Reading an Acetyltransferase Surface: What Does a Helical Binder Need Here?

How does a small protein hold on to a surface that is greasy in one patch and charged in the next? That is the problem posed by this target, a GNAT family N-acetyltransferase from Cyanophyceae, whose sequence here may be only one domain of the full protein. GNAT enzymes transfer acetyl groups from acetyl-CoA to their substrates. At the site studied, Phe26, Val32, Leu36, Val114 and Leu117 offer hydrophobic footing. Around them stand acids such as Glu29, Glu73 and Glu132, and bases such as Arg63, Lys71, Arg74 and Arg82. A good binder must bury the first group and answer the charges of the second.

The target sequence is: MCDLNIVVVSYSQALREIQKIRRTVFQEEQGVAPELEFDGQDDIAEHFLAYWQGQAVGTARMRQLDESTVKIERLAVLKSARGQGIGRKLMEKVLDRAISQNYSKAVANAQEYVKSLYEKLGFEPVGERFEEAGIPHRKMVKQLSDSTPRSSGEQP

The binder is a 64-residue bundle of three helices. Helix 1 lies along the site and makes most of the contacts, while helices 2 and 3 add support from either side. The starting design is: MKDLSERDKELLRNLIDEFAFAKAENNKELFKEFKKRFKKFIKKIDDKEFRKIAYRFLKVLEEL

This is the structural model for those sequences.
Amino acid sequence: MCDLNIVVVSYSQALREIQKIRRTVFQEEQGVAPELEFDGQDDIAEHFLAYWQGQAVGTARMRQLDESTVKIERLAVLKSARGQGIGRKLMEKVLDRAISQNYSKAVANAQEYVKSLYEKLGFEPVGERFEEAGIPHRKMVKQLSDSTPRSSGEQP
Amino acid sequence: MKDLSERDKELLRNLIDEFAFAKAENNKELFKEFKKRFKKFIKKIDDKEFRKIAYRFLKVLEEL
Repeated sequence: MCDLNIVVVSYSQALREIQKIRRTVFQEEQGVAPELEFDGQDDIAEHFLAYWQGQAVGTARMRQLDESTVKIERLAVLKSARGQGIGRKLMEKVLDRAISQNYSKAVANAQEYVKSLYEKLGFEPVGERFEEAGIPHRKMVKQLSDSTPRSSGEQP
Repeated sequence: MKDLSERDKELLRNLIDEFAFAKAENNKELFKEFKKRFKKFIKKIDDKEFRKIAYRFLKVLEEL
């Protein structure tokens, strides 16, 4: 079993590694224009790097939406490291970080048909399904006061 | 890209993130379903720039 280590980093401290992973996955593989992928939010977000077998192979970012809410974005895992559960463990690390920072809610946007990945992490669909620019989607929300199955979440 | 509304840009960003997560988990069943539905969506796009970007994305999906 190869070691997996996921660390919280700032964008400026890990710029080269984050950009290399995101360029590979979003721009080269998915054909996304750089100006679409880079939205100016990286400097104010917290970032995560997954090291597997000593190599930076995955990344994600956590962006604050308001005082109590974060959004998980730009999750990417290099092809050579896919299918090992690294994407899920990146998400879990982001959620743990959000809890440690006293956020009460995490959101992700998902079309109905990929929601199972988020549901395994404890996200639930909220609000009505709606179309925007012809795409049906749902907001997926996880309450962070109960991020584990049997958490009471109470403070004495 | 300059012609897209901020709302359309955010929608595309959410879609590319959603697909990247499915790729990270190597879930081939979700690849097929996502690709099928994205094809239907593209046919409904009126905006030329949005449609161009979406077609580029679809071409990548079809190679998976």

Every structure and every change in binding described here is a model's calculation; none was measured in a laboratory. Each round tests one or more substitutions on the best design so far, and a variant replaces that design only if it is predicted to bind better. Try to answer each question before reading on.

Is the predicted effect of I16M plus F57Q on affinity positive, negative, or null? Null, or close to it, so the starting design remains the best design so far. On helix 1, the binder's Ile16 packs on target Phe26 and Val32, and its backbone hydrogen-bonds to Gln30. Met16 keeps all of this and also reaches Glu37 and Arg74. On helix 3, Phe57 packs on Gln30, whereas Gln57 makes only light contact with Gln30, Gly31 and Val32. A gain at one position may be offsetting a loss at the other, but the pair cannot be separated.

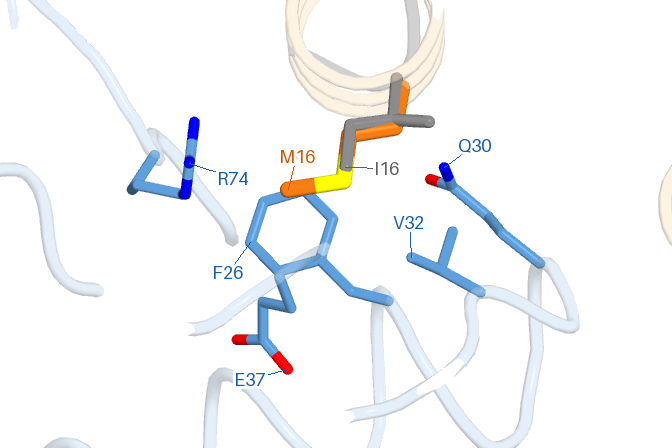
Close-up of I16M, with the old side chain in gray, the new one in orange, and target residues Phe26, Gln30, Val32, Glu37 and Arg74 in blue. These views use one predicted model apiece and draw its polar contacts as dashes; the text counts only contacts that most of the models share.

Does R7K favour binding or disfavour it? Neither, it seems: the prediction is about level, and the best design so far stays. Arg7, on helix 1, forms a salt bridge with target Glu132. Lys7 carries the same positive charge but touches Glu132 only lightly. The model seems to place little weight on this contact.

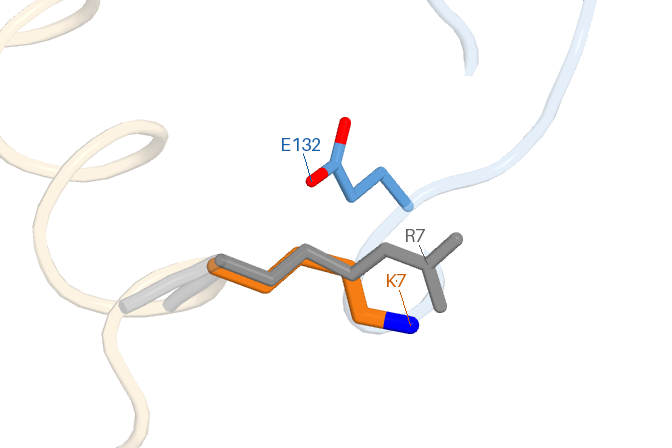
Close-up of R7K beside target residue Glu132.

Estimate whether R13D, K23V and V60Y together improve, impair, or maintain binding. They likely impair it, by a plain margin, and are not kept. Arg13, on helix 1, hydrogen-bonds through its side chain to the backbone of target Leu36 and packs on Leu36, Asp39 and Arg74. Asp13 is left with a salt bridge to Arg74. Lys23 has a salt bridge with Glu29 and a hydrogen bond to Gln30; Val23 loses both and keeps its packing on Arg82. On helix 3, Tyr60 packs on Glu29 and Gln30, just as Val60 does. The polar contacts lost at 13 and 23 are a plausible cause, though the round cannot divide the blame.

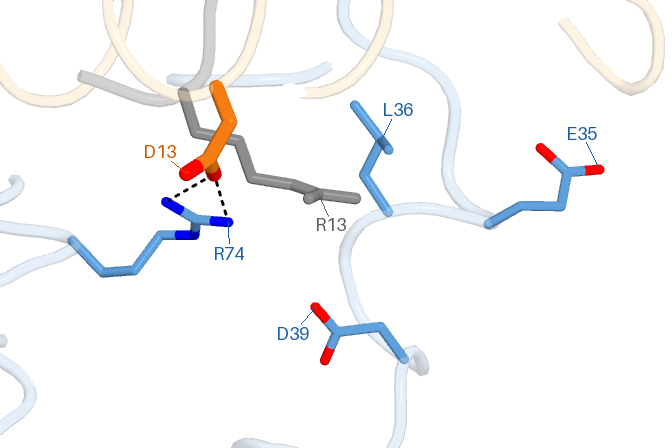
Close-up of R13D, with target residues Glu35, Leu36, Asp39 and Arg74.

How does the I53A substitution alter the predicted interaction between the binder and the target? It leaves the interaction essentially unaltered, and the best design so far stands. Ile53 sits on helix 3 without any steady contact with the target, and Ala53 has none either. With no contact to lose, a flat result is reasonable.

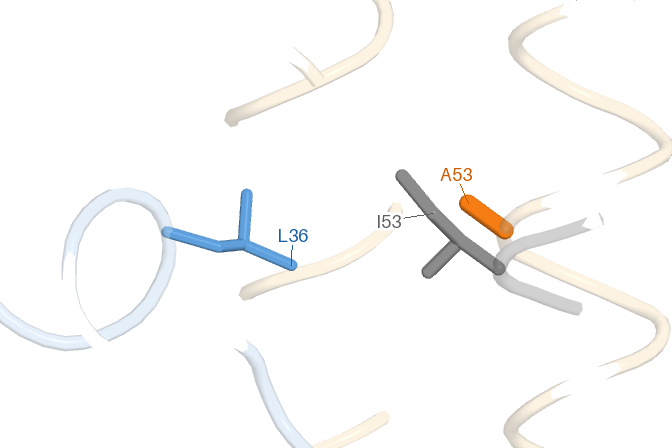
Close-up of I53A, with target residue Leu36.

Say we engineer A22F into the binder. Should we expect a gain, a loss, or no real change in binding? No real change is predicted, and the substitution is not carried forward. Ala22, on helix 1, makes only slight contact with target Leu117. Phe22 is much larger and packs on Val114, but nearby Glu18 gives up its packing on Ala110. The new hydrophobic contact may simply be offset by that loss.

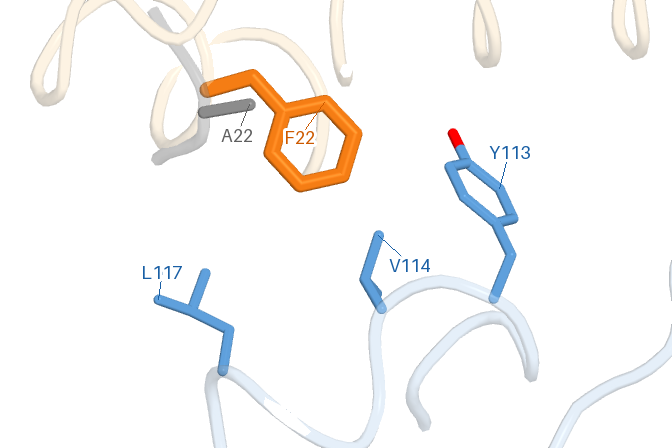
Close-up of A22F, with target residues Tyr113, Val114 and Leu117.

Can the variant with L15I, K23L and R37Y out-bind the best design so far? Yes, it is predicted to, and it becomes the best design so far. On helix 1, Leu15 packs on target Gln111, while Ile15 touches Gln111 and Ile135 lightly. Lys23 gives up its salt bridge with Glu29 and its hydrogen bond to Gln30, but it also sat close to like-charged Arg82; Leu23 packs on Arg82 without that clash of charge. On helix 2, Arg37 packs on and hydrogen-bonds to Tyr113, whereas Tyr37 packs on Tyr113, Ile135 and Pro136. That wider aromatic contact may help, but the three substitutions share the credit.

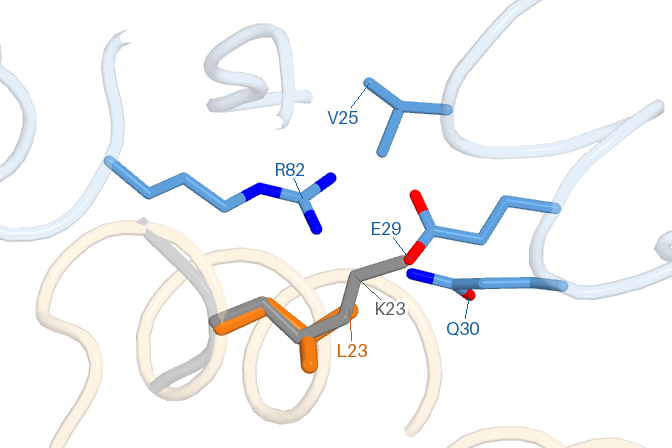
Close-up of K23L, with target residues Val25, Glu29, Gln30 and Arg82.

Is the predicted effect of E10Y on affinity positive, negative, or null? Negative, so the best design so far is unchanged. Glu10, on helix 1, forms salt bridges with target Arg63 and Lys71, although it also lies near the acids Asp39 and Glu73. Tyr10 makes no steady contact with the target. Nearby, Asn14 loses its hydrogen bond to Lys71. The likely reason is charge: a neutral Tyr cannot pair with two basic residues as Glu does.

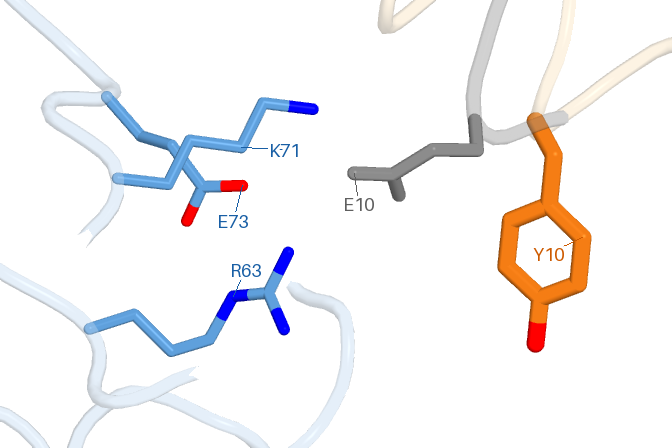
Close-up of E10Y, with target residues Arg63, Lys71 and Glu73.

Does V60Y, this time on its own, favour binding or disfavour it? It is predicted to favour it, and the variant becomes the best design so far. Val60, on helix 3, packs on target Glu29. Tyr60 packs on both Glu29 and Gln30 and adds a hydrogen bond to Glu29. The prediction improves even though Glu10 loses its salt bridges with Arg63 and Lys71 in this model. Tyr probably suits the spot because it combines a broad ring with a polar hydroxyl.

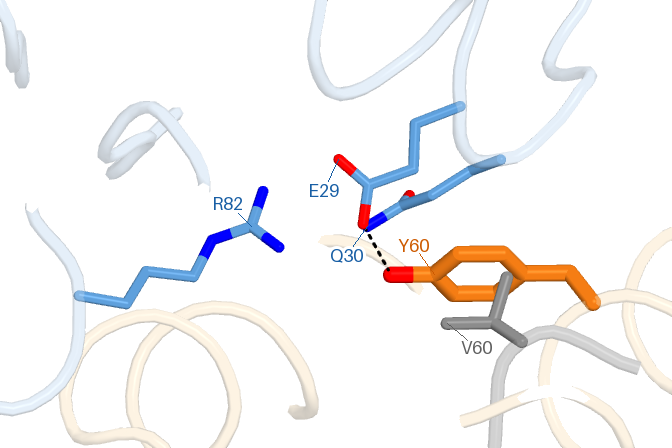
Close-up of V60Y, with target residues Glu29, Gln30 and Arg82.

Estimate whether K2I, L23V and R56H together improve, impair, or maintain binding. They likely impair it, and severely, so none is kept. Lys2, in the loop before helix 1, has no steady contact with the target, while Ile2 packs on Ala33 and Glu35 and hydrogen-bonds to Glu35 through its backbone. Val23 still packs on Arg82, and His56, on helix 3, still packs on Gly31. The one contact lost is Met1 on Leu36. That seems too little to account for so large a drop, and the contacts leave it unexplained.

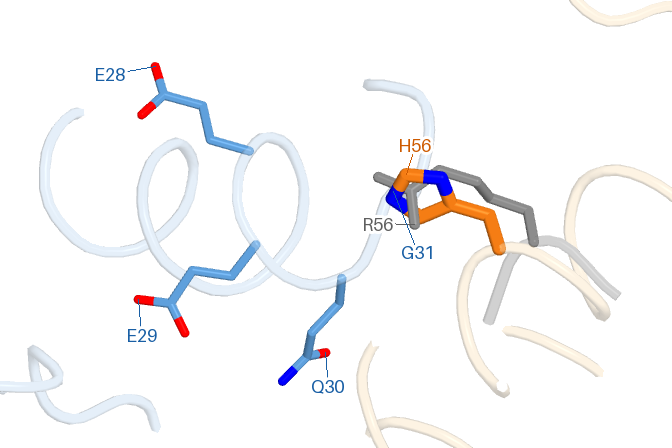
Close-up of R56H, with target residues Glu28, Glu29, Gln30 and Gly31.

How do E18R, E33K and F41P together alter the predicted interaction between the binder and the target? It is greatly diminished, and the best design so far stays. On helix 1, Glu18 packs on and hydrogen-bonds to target Gln111 and His137. Arg18 keeps the His137 hydrogen bond, packs more widely and gains a salt bridge with Glu132. On helix 2, Lys33 packs on Tyr113 as Glu33 does, and Pro41 packs on Gly134 and Ile135 where Phe41 packs on Ala133 and Ile135. The contacts look no poorer. Proline tends to disrupt helices, so F41P is a suspect, but the round does not isolate it.

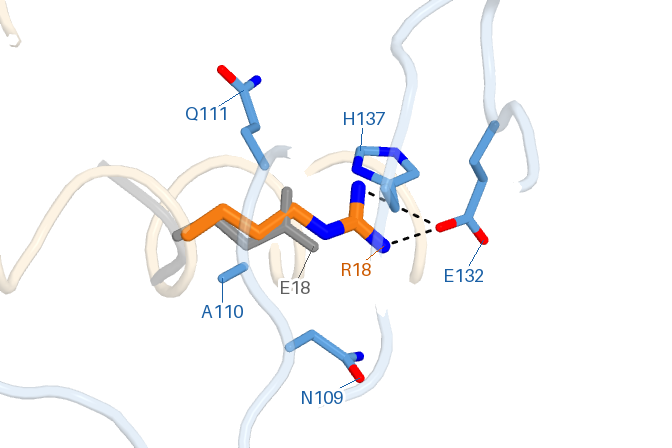
Close-up of E18R, with target residues Asn109, Ala110, Gln111, Glu132 and His137.

Say we engineer F19H into the binder. Should we expect a gain, a loss, or no real change in binding? A large loss is predicted, and the substitution is dropped. Phe19, on helix 1, makes only slight contact with target Gln30 and Tyr113. His19 gains a backbone hydrogen bond to Tyr113, while Met1 loses its packing on Leu36. These contacts do not explain the size of the drop. Phe19 may matter more inside the binder than against the target, but that is a guess.

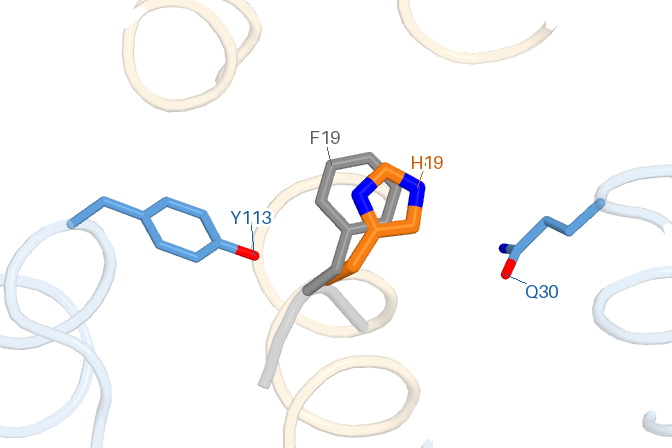
Close-up of F19H, with target residues Gln30 and Tyr113.

Can the variant with L23T and L64F out-bind the best design so far? No, the prediction is roughly a tie, and the best design so far remains. Leu23 packs on target Arg82, while the smaller Thr23 only grazes it. At the end of the chain, Leu64 brushes Glu29 and Phe64 has no steady contact. Elsewhere, Glu10 regains its salt bridge with Lys71, but Arg13 loses a hydrogen bond to the backbone of Glu35. Small gains and losses may be cancelling.

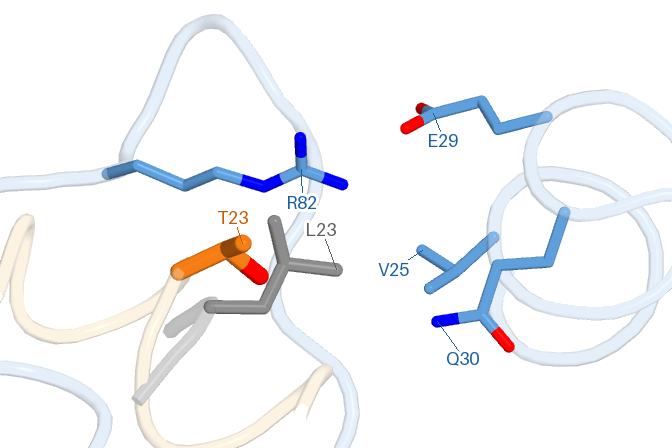
Close-up of L23T, with target residues Val25, Glu29, Gln30 and Arg82.

Is the predicted effect of A22Y, L23H and F34E on affinity positive, negative, or null? Strongly negative, and nothing is carried forward. On helix 1, Tyr22 packs on target Val114 and Leu117, which Ala22 only touches, and His23 packs on Arg82 as Leu23 does. On helix 2, Phe34 packs on Gln111 and Tyr113, but Glu34 makes only faint contact with Gln111 and Val114. A charged side chain beside hydrophobic Val114 is a plausible weak point, though three substitutions changed together.

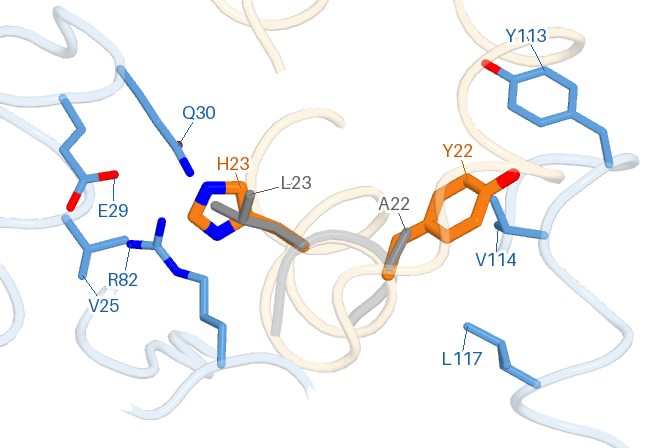
Close-up of L23H and A22Y, with target residues Val25, Glu29, Gln30, Arg82, Tyr113, Val114 and Leu117.

Does R56H alone favour binding or disfavour it? Neither, it seems: the prediction is about level, and the best design so far stays. Arg56, on helix 3, packs on target Gly31, while His56 only skims Gln30 and Gly31. Little seems to depend on this side chain. By itself, then, R56H is unlikely to account for the steep drop when it was combined with K2I and L23V.

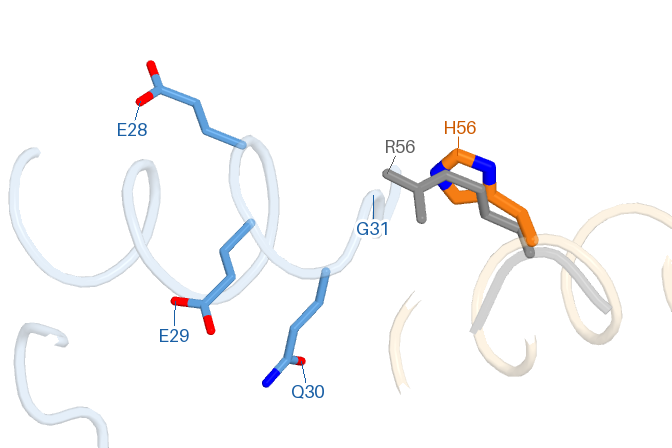
Close-up of R56H as a single substitution, with target residues Glu28, Glu29, Gln30 and Gly31.

Estimate whether I16M and F34M together improve, impair, or maintain binding. They likely improve it, and the variant becomes the best design so far. Ile16 packs on target Phe26 and Val32. Met16 holds both, extends to Glu37 and Arg74, and has a backbone hydrogen bond to Gln30. On helix 2, Phe34 packs on Gln111 and Tyr113, while Met34 packs on Val114 instead. Glu10 also regains its salt bridges with Arg63 and Lys71. The long, flexible Met side chain may fit this uneven surface well, but the round does not show which Met matters more.

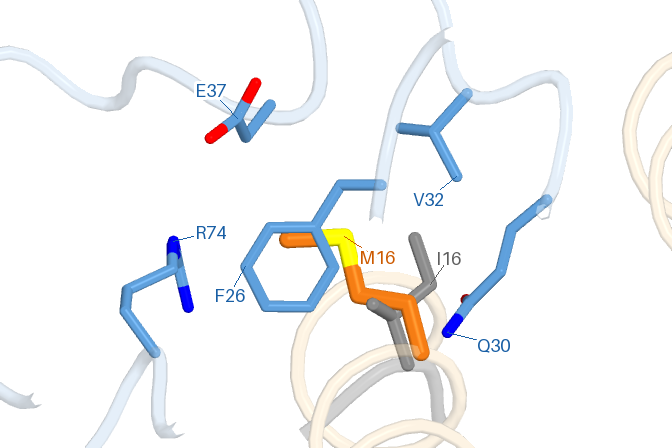
Close-up of I16M in the later design, with target residues Phe26, Gln30, Val32, Glu37 and Arg74.

How do D17P, L23V and F57K together alter the predicted interaction between the binder and the target? It is greatly diminished, and the best design so far is kept. Asp17, on helix 1, has a salt bridge with target Arg74 and a side-chain hydrogen bond to that residue's backbone. Leu23 packs on Arg82, and Phe57, on helix 3, packs on Gln30 and Val32. For the variant, the model cannot settle on a reliable placement, so there are no new contacts to compare. Proline within helix 1 is a reasonable suspect, but not an isolated one.

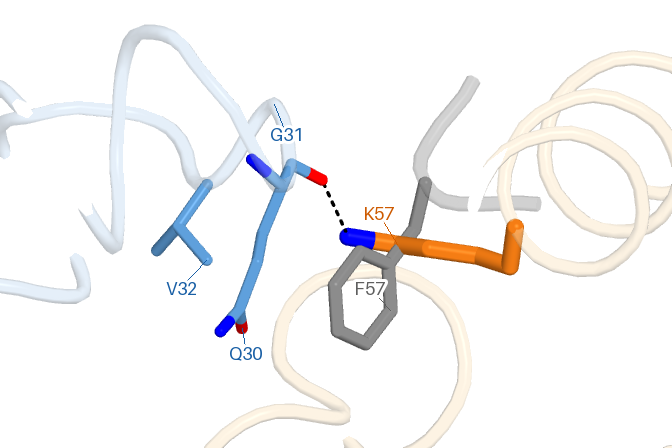
Close-up of F57K, with target residues Gln30, Gly31 and Val32.

Say we engineer N26E and F41T into the binder. Should we expect a gain, a loss, or no real change in binding? No real change is predicted, and the best design so far stands. In the loop after helix 1, Asn26 packs on target Gly83, and Glu26 packs on both Gly83 and Arg82. On helix 2, Thr41 still packs on Ile135, as Phe41 does. With the old contacts largely kept, a level result is unsurprising.

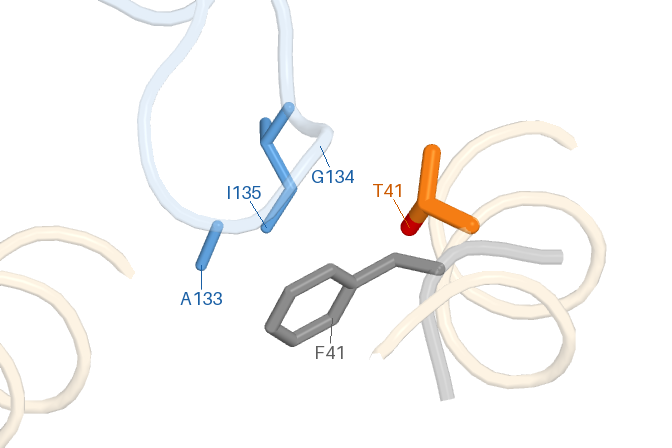
Close-up of F41T, with target residues Ala133, Gly134 and Ile135.

Can the R13F variant out-bind the best design so far? No, it is predicted to fall plainly short, and Arg13 stays. Arg13 hydrogen-bonds through its side chain to the backbone of target Leu36 and packs on Leu36, Asp39 and Arg74. Phe13 packs on Phe26, Glu37 and Arg74 instead, while Met16 loses its own packing on Phe26 and Glu37. A likely reason is that the Phe side chain cannot form the hydrogen bond that Arg provides.

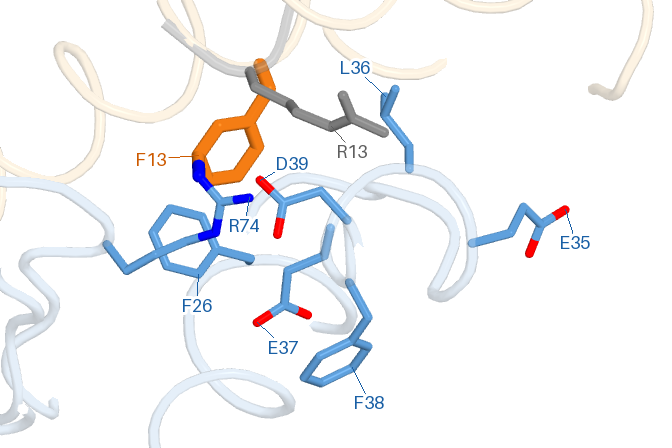
Close-up of R13F, with target residues Phe26, Glu35, Leu36, Glu37, Phe38, Asp39 and Arg74.

The overall best is therefore the design reached with I16M and F34M. It differs from the start by L15I, I16M, K23L, F34M, R37Y and V60Y, and is predicted to bind far better than the start. Its sequence is: MKDLSERDKELLRNIMDEFAFALAENNKELFKEMKKYFKKFIKKIDDKEFRKIAYRFLKYLEEL

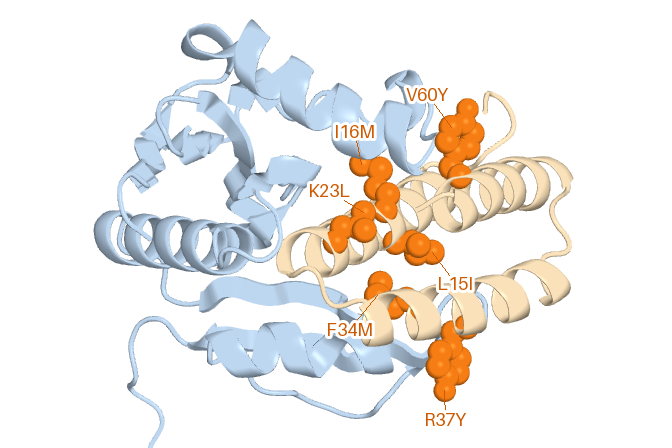
The whole final complex, with the target in pale blue, the binder in pale orange, and the side chains that differ from the start shown as orange spheres.

What, then, does this target want from a binder? The predictions favor a helix 1 that matches charge with charge. Position 10 needs an acid facing Arg63 and Lys71, since Tyr there is predicted to weaken binding. Position 13 is best served by Arg, which reaches the backbone of Leu36: Phe alone does worse, and Asp appears in a weaker combination. Asp17 pairs with Arg74 in the final model, though it was tested only as part of a group.

Between these polar contacts, the surface favors flexible or broad side chains. Met16 spans Phe26, Val32, Glu37 and Arg74, and Met34 covers Val114; they improved the prediction together, while Met16 paired with F57Q was neutral. Tyr60, beside Glu29 and Gln30, has the clearest support, having been tested alone. Tyr37 against Tyr113 and Leu23 against Arg82 arrived in a successful group, so their separate worth is uncertain. Phe19 is best left in place, even though its contacts do not show why.

Other positions look forgiving. Conservative or modest changes at 7, 22, 53 and 56 made little predicted difference. What should be avoided? Removing the acid at 10 or the Arg at 13 has a predicted cost. Proline within a helix and an acid at position 34 are also best avoided, with less certainty, because each was seen only alongside other substitutions.